The surface this binder covers is a broad one: exposed β-strands, the loops around them, and flanking helices that offer leucine, methionine and valine side chains. It belongs to a xylose isomerase-like TIM barrel domain-containing protein from Nocardiaceae. The binder is a 68-residue minibinder that meets it with three strands, a helix and connecting loops.

Target sequence: MLRRIGADRFGVLAATMAGQGWNESLETIRASGLRPEFIAGGCRAMHDGGGWERVLSTLERAVDAAAEIGVPTVCFTSGGSGRLSWEEAADAAVDRFGPLVEYAQERGVGLALENTMSIRSAMSFTHSVADIAALGRRLEVGLMVDLCSAWQERGLMQTIGDNLDAIRIVQIGDRHVDATSVPNRRVPGEGSIPLDRMVSEVGALGYTGLVDLELLGPVIDEEGPENAMARGLEWMRIYVP

Starting binder: MKKKILTMIHLVFPWNSLNSKSTPRVLVVVLTITTDSDDEPDYDLLDNPEDVDDDNIKFKFKLVEVEA

Predicted structure:
């Protein structure tokens, strides 16, 4: 009997689902016969109490969708810090995300906190893997490690190695160092990031979870999905077999 | 009314699961965004689910199988 692989080989954004309408989006996914590995949502307004209830409600809706169709993980970002220091923002995040953590636990849905590039400060104050590891421990959530954002982090492989049991997803993607827009992800090997060495190092640390290749941006849109995906999959077969 | 088609790819696999004996199904999310404003929709909408809540912004996505 041939082993079935790839029945659940995608992730989806909460904004995409919300923008189409949650019920319509769930029907689209059900009609595919497949289950996403994650639903990913950003987060704004963590520092601004006036908007927090809407953010929390949206993330809880993503958790409900995940529970309904059996998605194991909802990913999120920490939200912007506004004028708070990192330490003040972390204290606020523990308070503000507490209800989400309880909500997800009650429904059997895992949460994963994602690092971002610092240019994304409106949606995240956690711009390193060390940052999400520290905050993630306080929140008692897992991690989505975005190597495209973190590739120049000092001590990166030590930090990944020290937190392997919390890492649910390692996300990869390439980019040019001179790119002027974000997102502008590129197919691995076609940007500036030494992803081949990095995934080799992550594997050598003993990581066995999920890998997510994220391709999104104007270059991907212009060339279209088929060739980009074929090249991305070929790269993964070579370097993350 | 403006219409933009975005390609969003999340290829997800268990680590070390892409051995040569398997041909995976690979799905691409193709996203169409329609807005009533003169401004072209941008990628920031994808990061902020709480911002895509009204009549002025409509998304449509489909899952497209691509042979790899």
């Amino acid at each position: 009997m041939l082993r079935r692989i790839g029945a659940d080989r995608f992730g989806v954004l909460a904004a995409t689902m919300a923008g189409q309408g949650w019920n319509e989006s769930l029907e689209t996914i059900r009609a595919s016969g497949l289950r996403p590995e994650f639903i990913a949502g950003g987060c704004r307004a963590m520092h601004d109490g006036g908007g927090w209830e809407r953010v929390l409600s949206t993330l809880e809706r993503a958790v409900d969708a995940a529970a309904e169709i059996g998605v194991p993980t909802v990913c999120f970002t920490s939200g912007g810090s506004g004028r708070l220091s990192w330490e003040e923002a972390a204290d606020a995040a523990v308070d503000r995300f507490g209800p989400l953590v309880e909500y997800a636990q009650e429904r059997g849905v895992g949460l994963a906190l994602e690092n971002t590039m610092s240019i994304r400060s409106a949606m995240s104050f956690t711009h390193s893997v060390a940052d999400i590891a520290a905050l993630g421990r306080r929140l008692e959530v897992g991690l989505m490690v975005d190597l495209c954002s973190a590739w120049q982090e000092r001590g990166l492989m030590q930090t990944i190695g020290d937190n392997l049991d919390a890492i649910r997803i390692v996300q990869i993607g390439d980019r040019h160092v001179d790119a002027t827009s974000v997102p502008n992800r590129r197919v691995p090997g076609e940007g500036s990031i030494p992803l081949d060495r990095m995934v080799s190092e992550v594997g050598a640390l003993g990581y066995t979870g999920l890998v997510d290749l994220e391709l999104l941006g104007p270059v991907i849109d212009e060339e279209g999905p088929e060739n980009a995906m074929a090249r991305g999959l070929e790269w993964m077969r070579i370097y993350v077999p | 009314m403006k219409k933009k088609i975005l390609t969003m790819i999340h290829l997800v696999f268990p680590w070390n699961s892409l051995n040569s004996k398997s041909t995976p199904r690979v799905l691409v999310v193709v996203l169409t965004i329609t807005t009533d404003s003169d401004d072209e929709p941008d990628y920031d909408l994808l990061d902020n689910p709480e911002d895509v809540d009204d009549d002025n912004i409509k998304f449509k996505f489909k899952l497209v199988e691509v042979e790899a």

Nothing here is measured in a lab: every structure and every outcome is a computational prediction. Each mutant is built from and compared with the parent sequence, meaning the best design so far, and only an improvement is carried forward. Substitutions are always in the binder.

Problem: The binder's W15, in the loop after the first strand, nestles among target residues including V170, V199, Y207, V211 and V240. Is W15Y a good idea or a bad idea?

Solution: A bad idea; predicted binding drops. The mutant cannot be placed reliably on the target, so there are no new contacts to read. Tyrosine, smaller and tipped with a hydroxyl, probably fills this hydrophobic pocket less well.

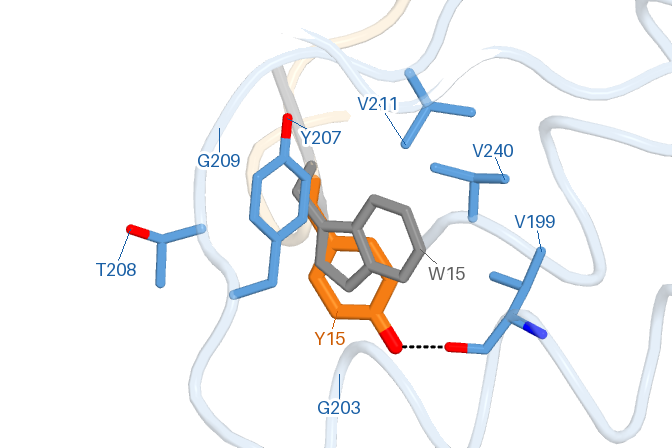
W15Y beside target V199, Y207, V211 and V240, with the old side chain gray, the new one orange and target residues blue. Here and below, any dashes link polar atoms that lie close in one sampled model; only those that persist from model to model count as bonds in the text.

Problem: The binder's I5, in the first strand, grazes target D221, while R25, in the second, only brushes target residues such as S32 and L34. What does I5V+R25Q do to binding?

Solution: It leaves predicted binding about the same. V5 stays peripheral, and Q25 rests against target L34 while its backbone hydrogen-bonds to D8. Neither original side chain seems to contribute much.

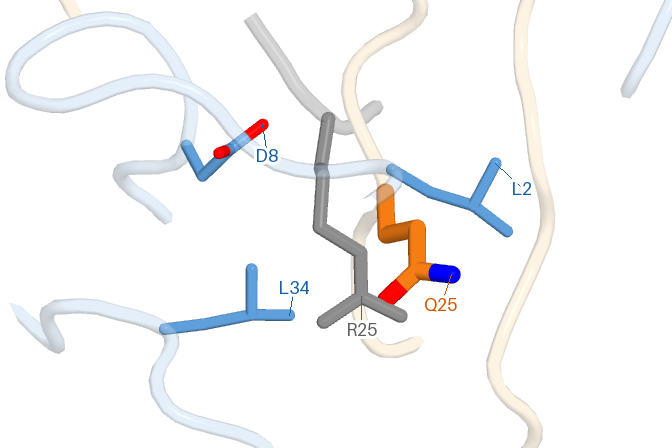
R25Q near target L2, D8 and L34, with the old binder overlaid on the new pose.

Problem: The binder's V12, in the first strand, is surrounded by target R9, F10, E37, L210 and D212. How does V12F fare against the parent sequence?

Solution: It is predicted to fare far worse, and no trustworthy bound arrangement emerges. A phenyl ring is probably too bulky for the space valine occupies.

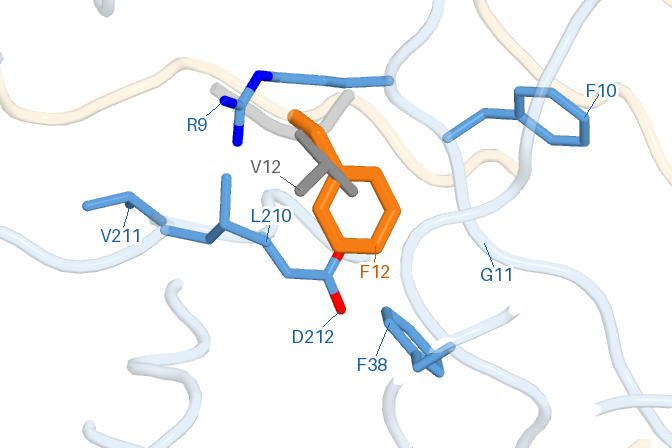
V12F among target R9, F10, F38, L210 and D212.

Problem: The binder's P24, in the second strand, makes only glancing contact with target I5, G6, L233 and R237. Is P24V predicted to be an improvement?

Solution: Yes, and P24V joins the parent sequence. V24 settles against target L233, and the binder's H10 and V12 gain backbone hydrogen bonds to target G11 and R9. Valine suits a strand better than proline, which lacks a backbone NH, so it may help the sheet seat itself.

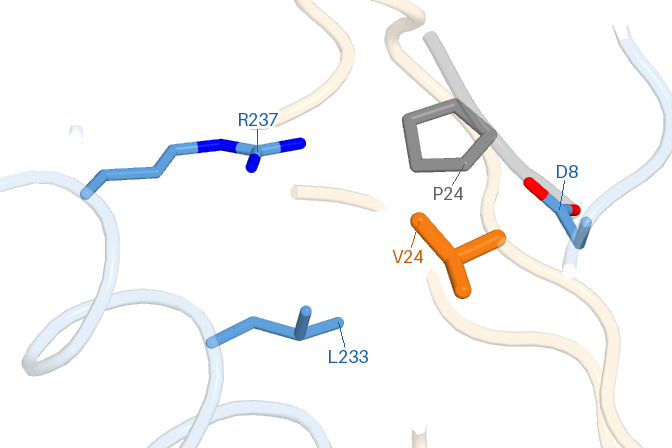
P24V near target D8, L233 and R237, with the old binder overlaid on the new pose.

Problem: D44, in the binder's helix, forms salt bridges with target R44 and R120, and the binder's loop residue N48 also touches R44. Good idea or bad idea: D44W+N48Y?

Solution: Neither, really; modelled binding holds steady. W44 lies against target R120, and Y48 against R44 and M123. The aromatic contacts may simply offset the lost charge pairs.

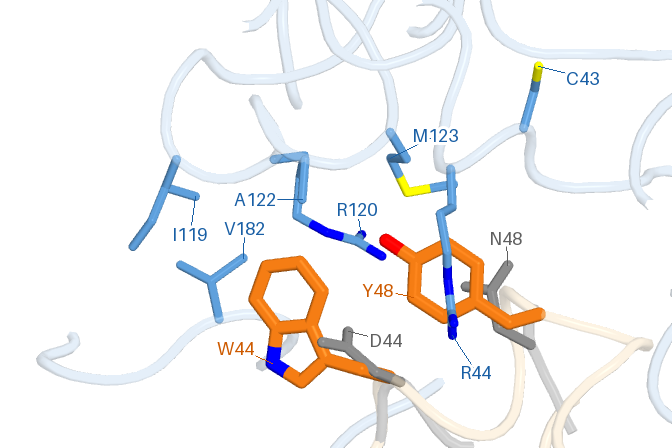
D44W+N48Y near target R44, R120 and M123.

Problem: The binder's L11, in the first strand, pairs its backbone with target L213 and touches L213 and L233. What does L11I do to binding?

Solution: Predicted binding is essentially unchanged. I11 keeps those contacts and also reaches target M229, suggesting that either hydrophobic isomer suits this patch.

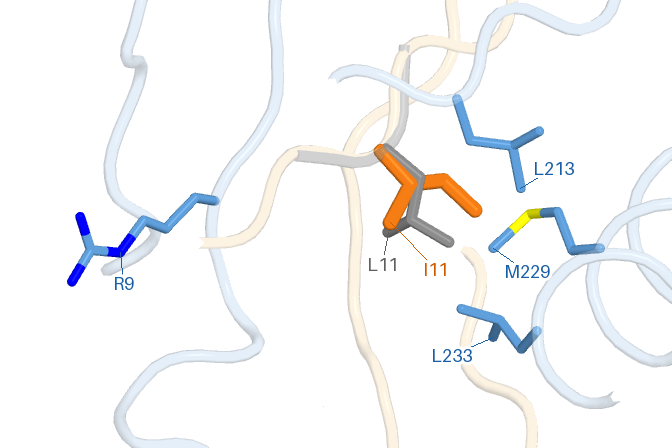
L11I beside target L213, M229 and L233.

Problem: The binder's loop residue N19 hydrogen-bonds through its backbone to target R237. How does N19K fare?

Solution: About equally, by prediction. K19 loses that bond and merely skims target P241, so this position appears to carry little of the interface.

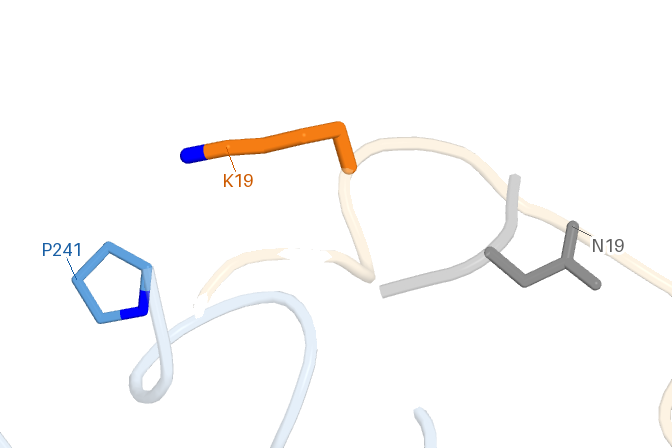
N19K near target P241, with the old binder overlaid on the new pose.

Problem: The binder's last residue, A68, ends the third strand against target L233. Is A68W expected to improve on the parent sequence?

Solution: No, it is roughly equal. W68 touches target L233 and R237 and forms a backbone hydrogen bond to R237, while the binder's K62 loses a salt bridge to target E226. Gains and losses may cancel.

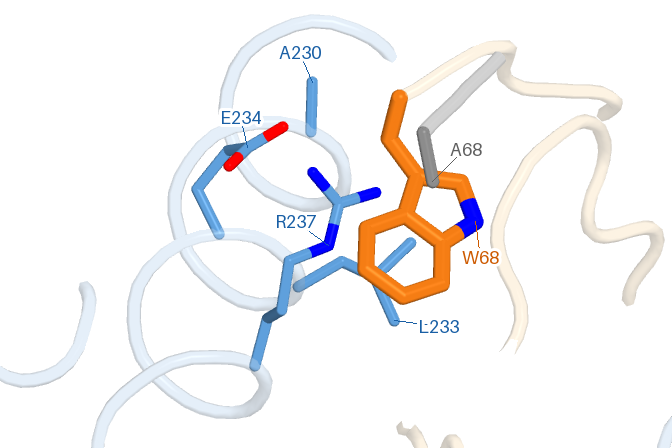
A68W beside target A230, L233, E234 and R237.

Problem: The binder's loop residue N16 leans on target P241. Is N16G a good idea or a bad one?

Solution: Neither; computed binding holds steady. G16 forms a backbone hydrogen bond with target P241, so the asparagine side chain looks dispensable.

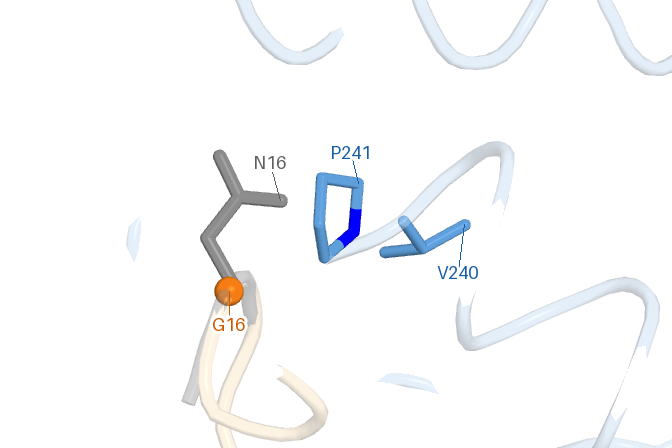
N16G next to target V240 and P241.

Problem: In the binder's second strand, the backbone of R25 hydrogen-bonds to target D8, and V29 touches target T16. What does R25W+V29T do to binding?

Solution: It leaves predicted binding about where it is. W25 keeps the backbone bond and adds contact with target L34, and T29 hydrogen-bonds to T16. The binder's F59 and F61 lose their packing against target Q20, which may offset these additions.

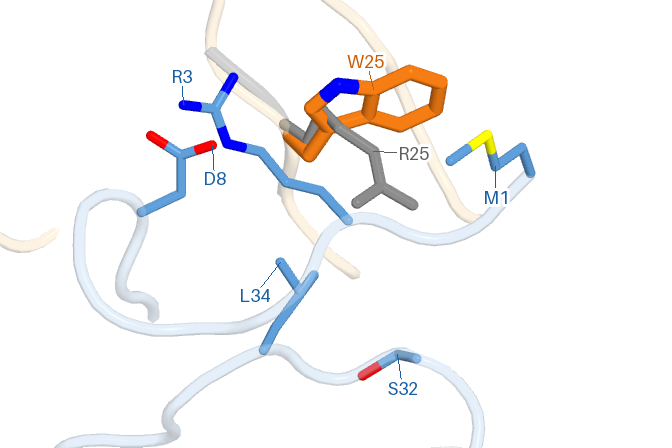
R25W near target D8, S32 and L34.

Problem: The binder's T7, in the first strand, makes a backbone hydrogen bond to target D221. How does T7K compare with the parent sequence?

Solution: It is predicted to fare about equally. K7 keeps the bond and touches target P225. An interaction made by the backbone plausibly tolerates a different side chain.

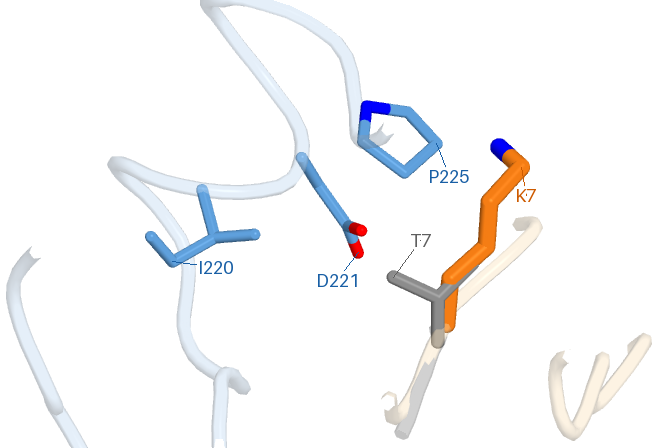
T7K near target I220, D221 and P225.

Problem: The binder's M8, in the first strand, lies against target L13 and L216. Is M8K predicted to be an improvement?

Solution: Yes, and the parent sequence now carries P24V+M8K. K8 still touches both leucines and adds a salt bridge to target E214, which gives up its hydrogen bond to the binder's H10. Lysine seems to do two jobs: its carbon chain stands in for methionine while its charged tip pairs with the acid.

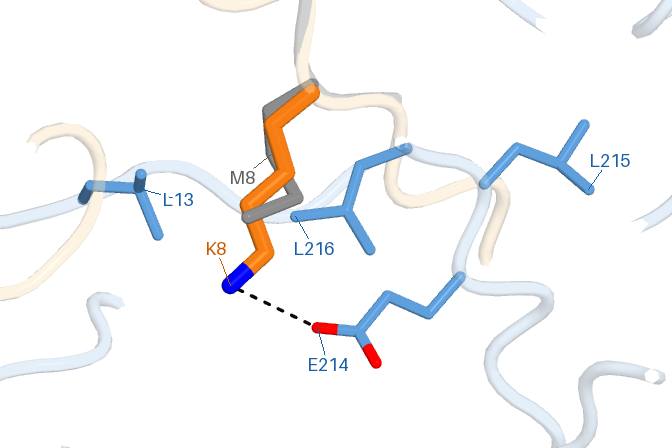
M8K beside target L13, E214 and L216.

Problem: In this parent sequence, the binder's L11 still contacts target L213 and L233. Is L11I a good or a bad idea in this background?

Solution: Neither; expected binding holds steady again. I11 adds target M229 while the binder's F13 loses contact with target M236, apparently an even trade.

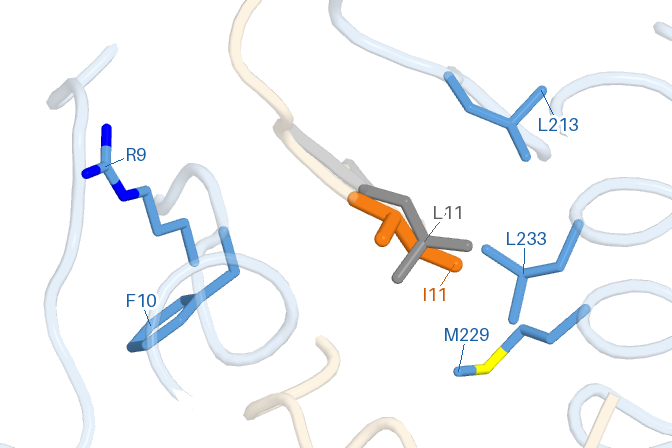
L11I with target F10, L213, M229 and L233.

Problem: The binder's I9, in the first strand, pairs its backbone with target L215 and sits against L215, P225 and M229. D47, in the binder's helix, only grazes target L13, A15 and G42. What does I9R+D47H do to binding?

Solution: It severely impairs predicted binding. R9 keeps those neighbours and adds a salt bridge to target D221, and H47 touches target L13 and M123, so the contacts alone do not explain the drop. Putting arginine's charge in a hydrophobic site is a plausible cost, but neither substitution is tested alone.

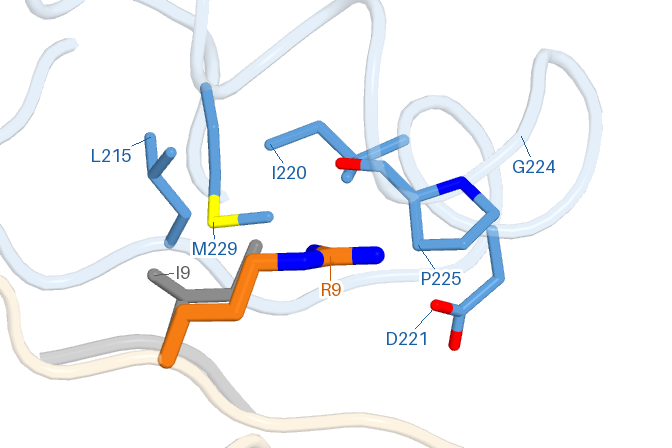
I9R among target L215, D221, P225 and M229.

Problem: Back at the binder's L11, which rests against target L213 and L233, how does L11E fare?

Solution: It fares worse in the prediction. E11 keeps the backbone pairing and touches target M229, but loses side-chain contact with both leucines. Since isoleucine is tolerated, the likely trouble is a carboxylate on a nonpolar surface.

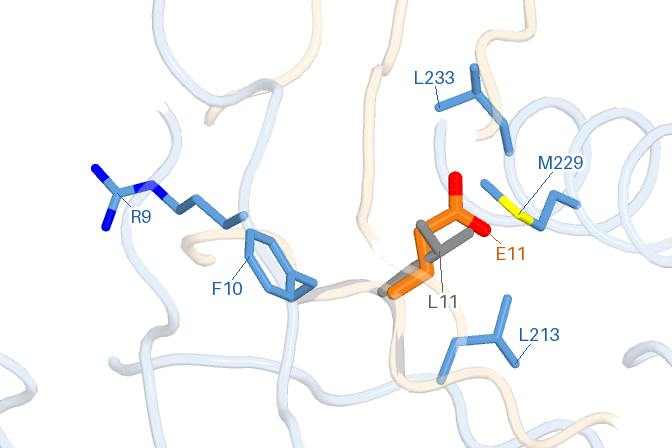
L11E near target L213, M229 and L233.

Problem: The binder's loop residue N19 now only skims target P241, and V29, in its second strand, touches target L13 and T16. Is N19K+V29N predicted to be an improvement?

Solution: Yes, and both substitutions enter the parent sequence. N29 hydrogen-bonds to target T16 and the backbone of L13 and touches target V12, while K19 hardly reaches target R237. N19K alone is neutral in an earlier parent, which points to V29N. Threonine at 29, tested alongside R25W, bonds to T16 without a gain, so asparagine's reach to the L13 backbone may be the difference.

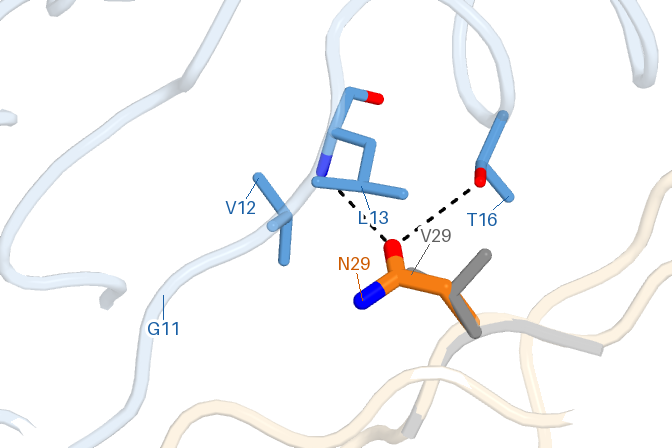
V29N beside target G11, V12, L13 and T16.

Problem: The binder's V12 is enclosed by target R9, F10, E37, F38, L210 and D212. Its loop residue L18 touches target M236 and R237 and makes a backbone bond to P241. Good idea or bad idea: V12A+L18A?

Solution: Neither, really; predicted binding holds steady. A12 keeps its backbone bond to target R9 and most of its neighbours, while A18 largely lets go. Position 12 seems to tolerate shrinking far better than growing, and the L18 side chain appears expendable.

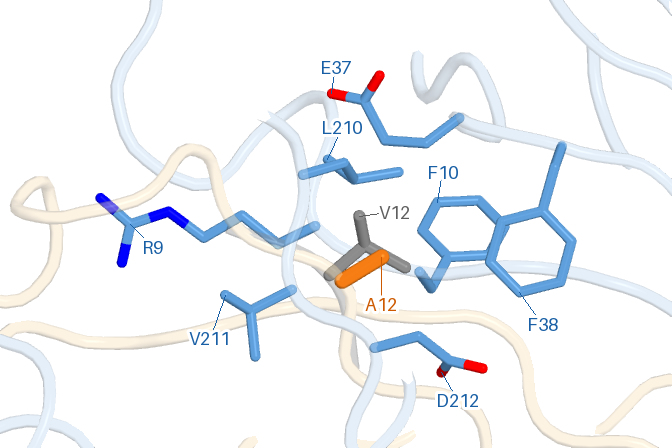
V12A among target R9, F10, E37, F38 and L210.

Problem: L46, in the binder's helix, lightly brushes target L13, A15 and L216. What does L46F do to binding?

Solution: It leaves modelled binding about the same. F46 makes firmer contact with target L13, while the binder's N29 loses touch with target V12. Extra bulk here seems to buy little.

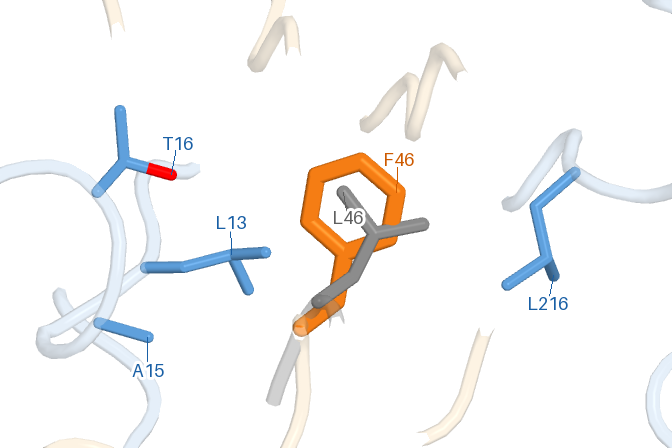
L46F near target L13, A15, T16 and L216.

The best design of the series carries M8K+N19K+P24V+V29N. It is predicted to bind far better than the starting binder, and its interface is modelled with confidence.

Final binder: MKKKILTKIHLVFPWNSLKSKSTVRVLVNVLTITTDSDDEPDYDLLDNPEDVDDDNIKFKFKLVEVEA

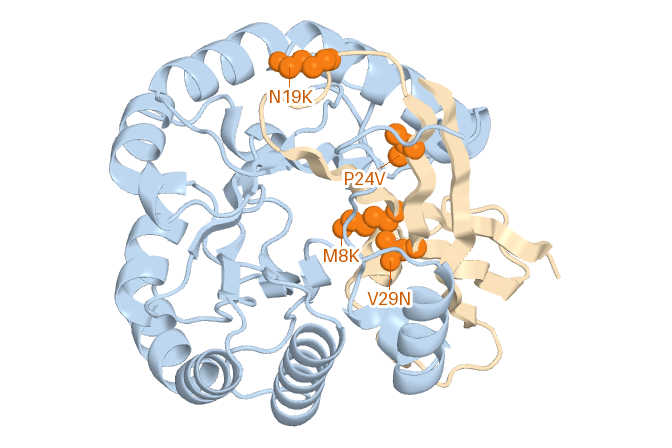
The whole final complex, with the target pale blue, the binder pale orange and the side chains that differ from the start as orange spheres.

So what does this target want from a binder? The predictions favor a first strand whose backbone pairs with target V211, L213 and L215 along one edge and R9 and G11 along the other. On that strand, they favor lysine at 8 to reach target E214, leucine or isoleucine at 11, a small residue such as valine or alanine at 12, and probably a hydrophobic residue at 9. Just beyond it, tryptophan at 15 fills a hydrophobic pocket. In the binder's second strand, they favor valine over proline at 24, against target L233, and most likely asparagine at 29, bonding to target L13 and T16.

The substitutions to avoid, by the same predictions, are phenylalanine at 12, glutamate at 11, tyrosine at 15 and the combination I9R+D47H. Large aromatics at binder positions 25, 44, 46, 48 and 68 are tolerated, but their added contacts bring no predicted gain in binding.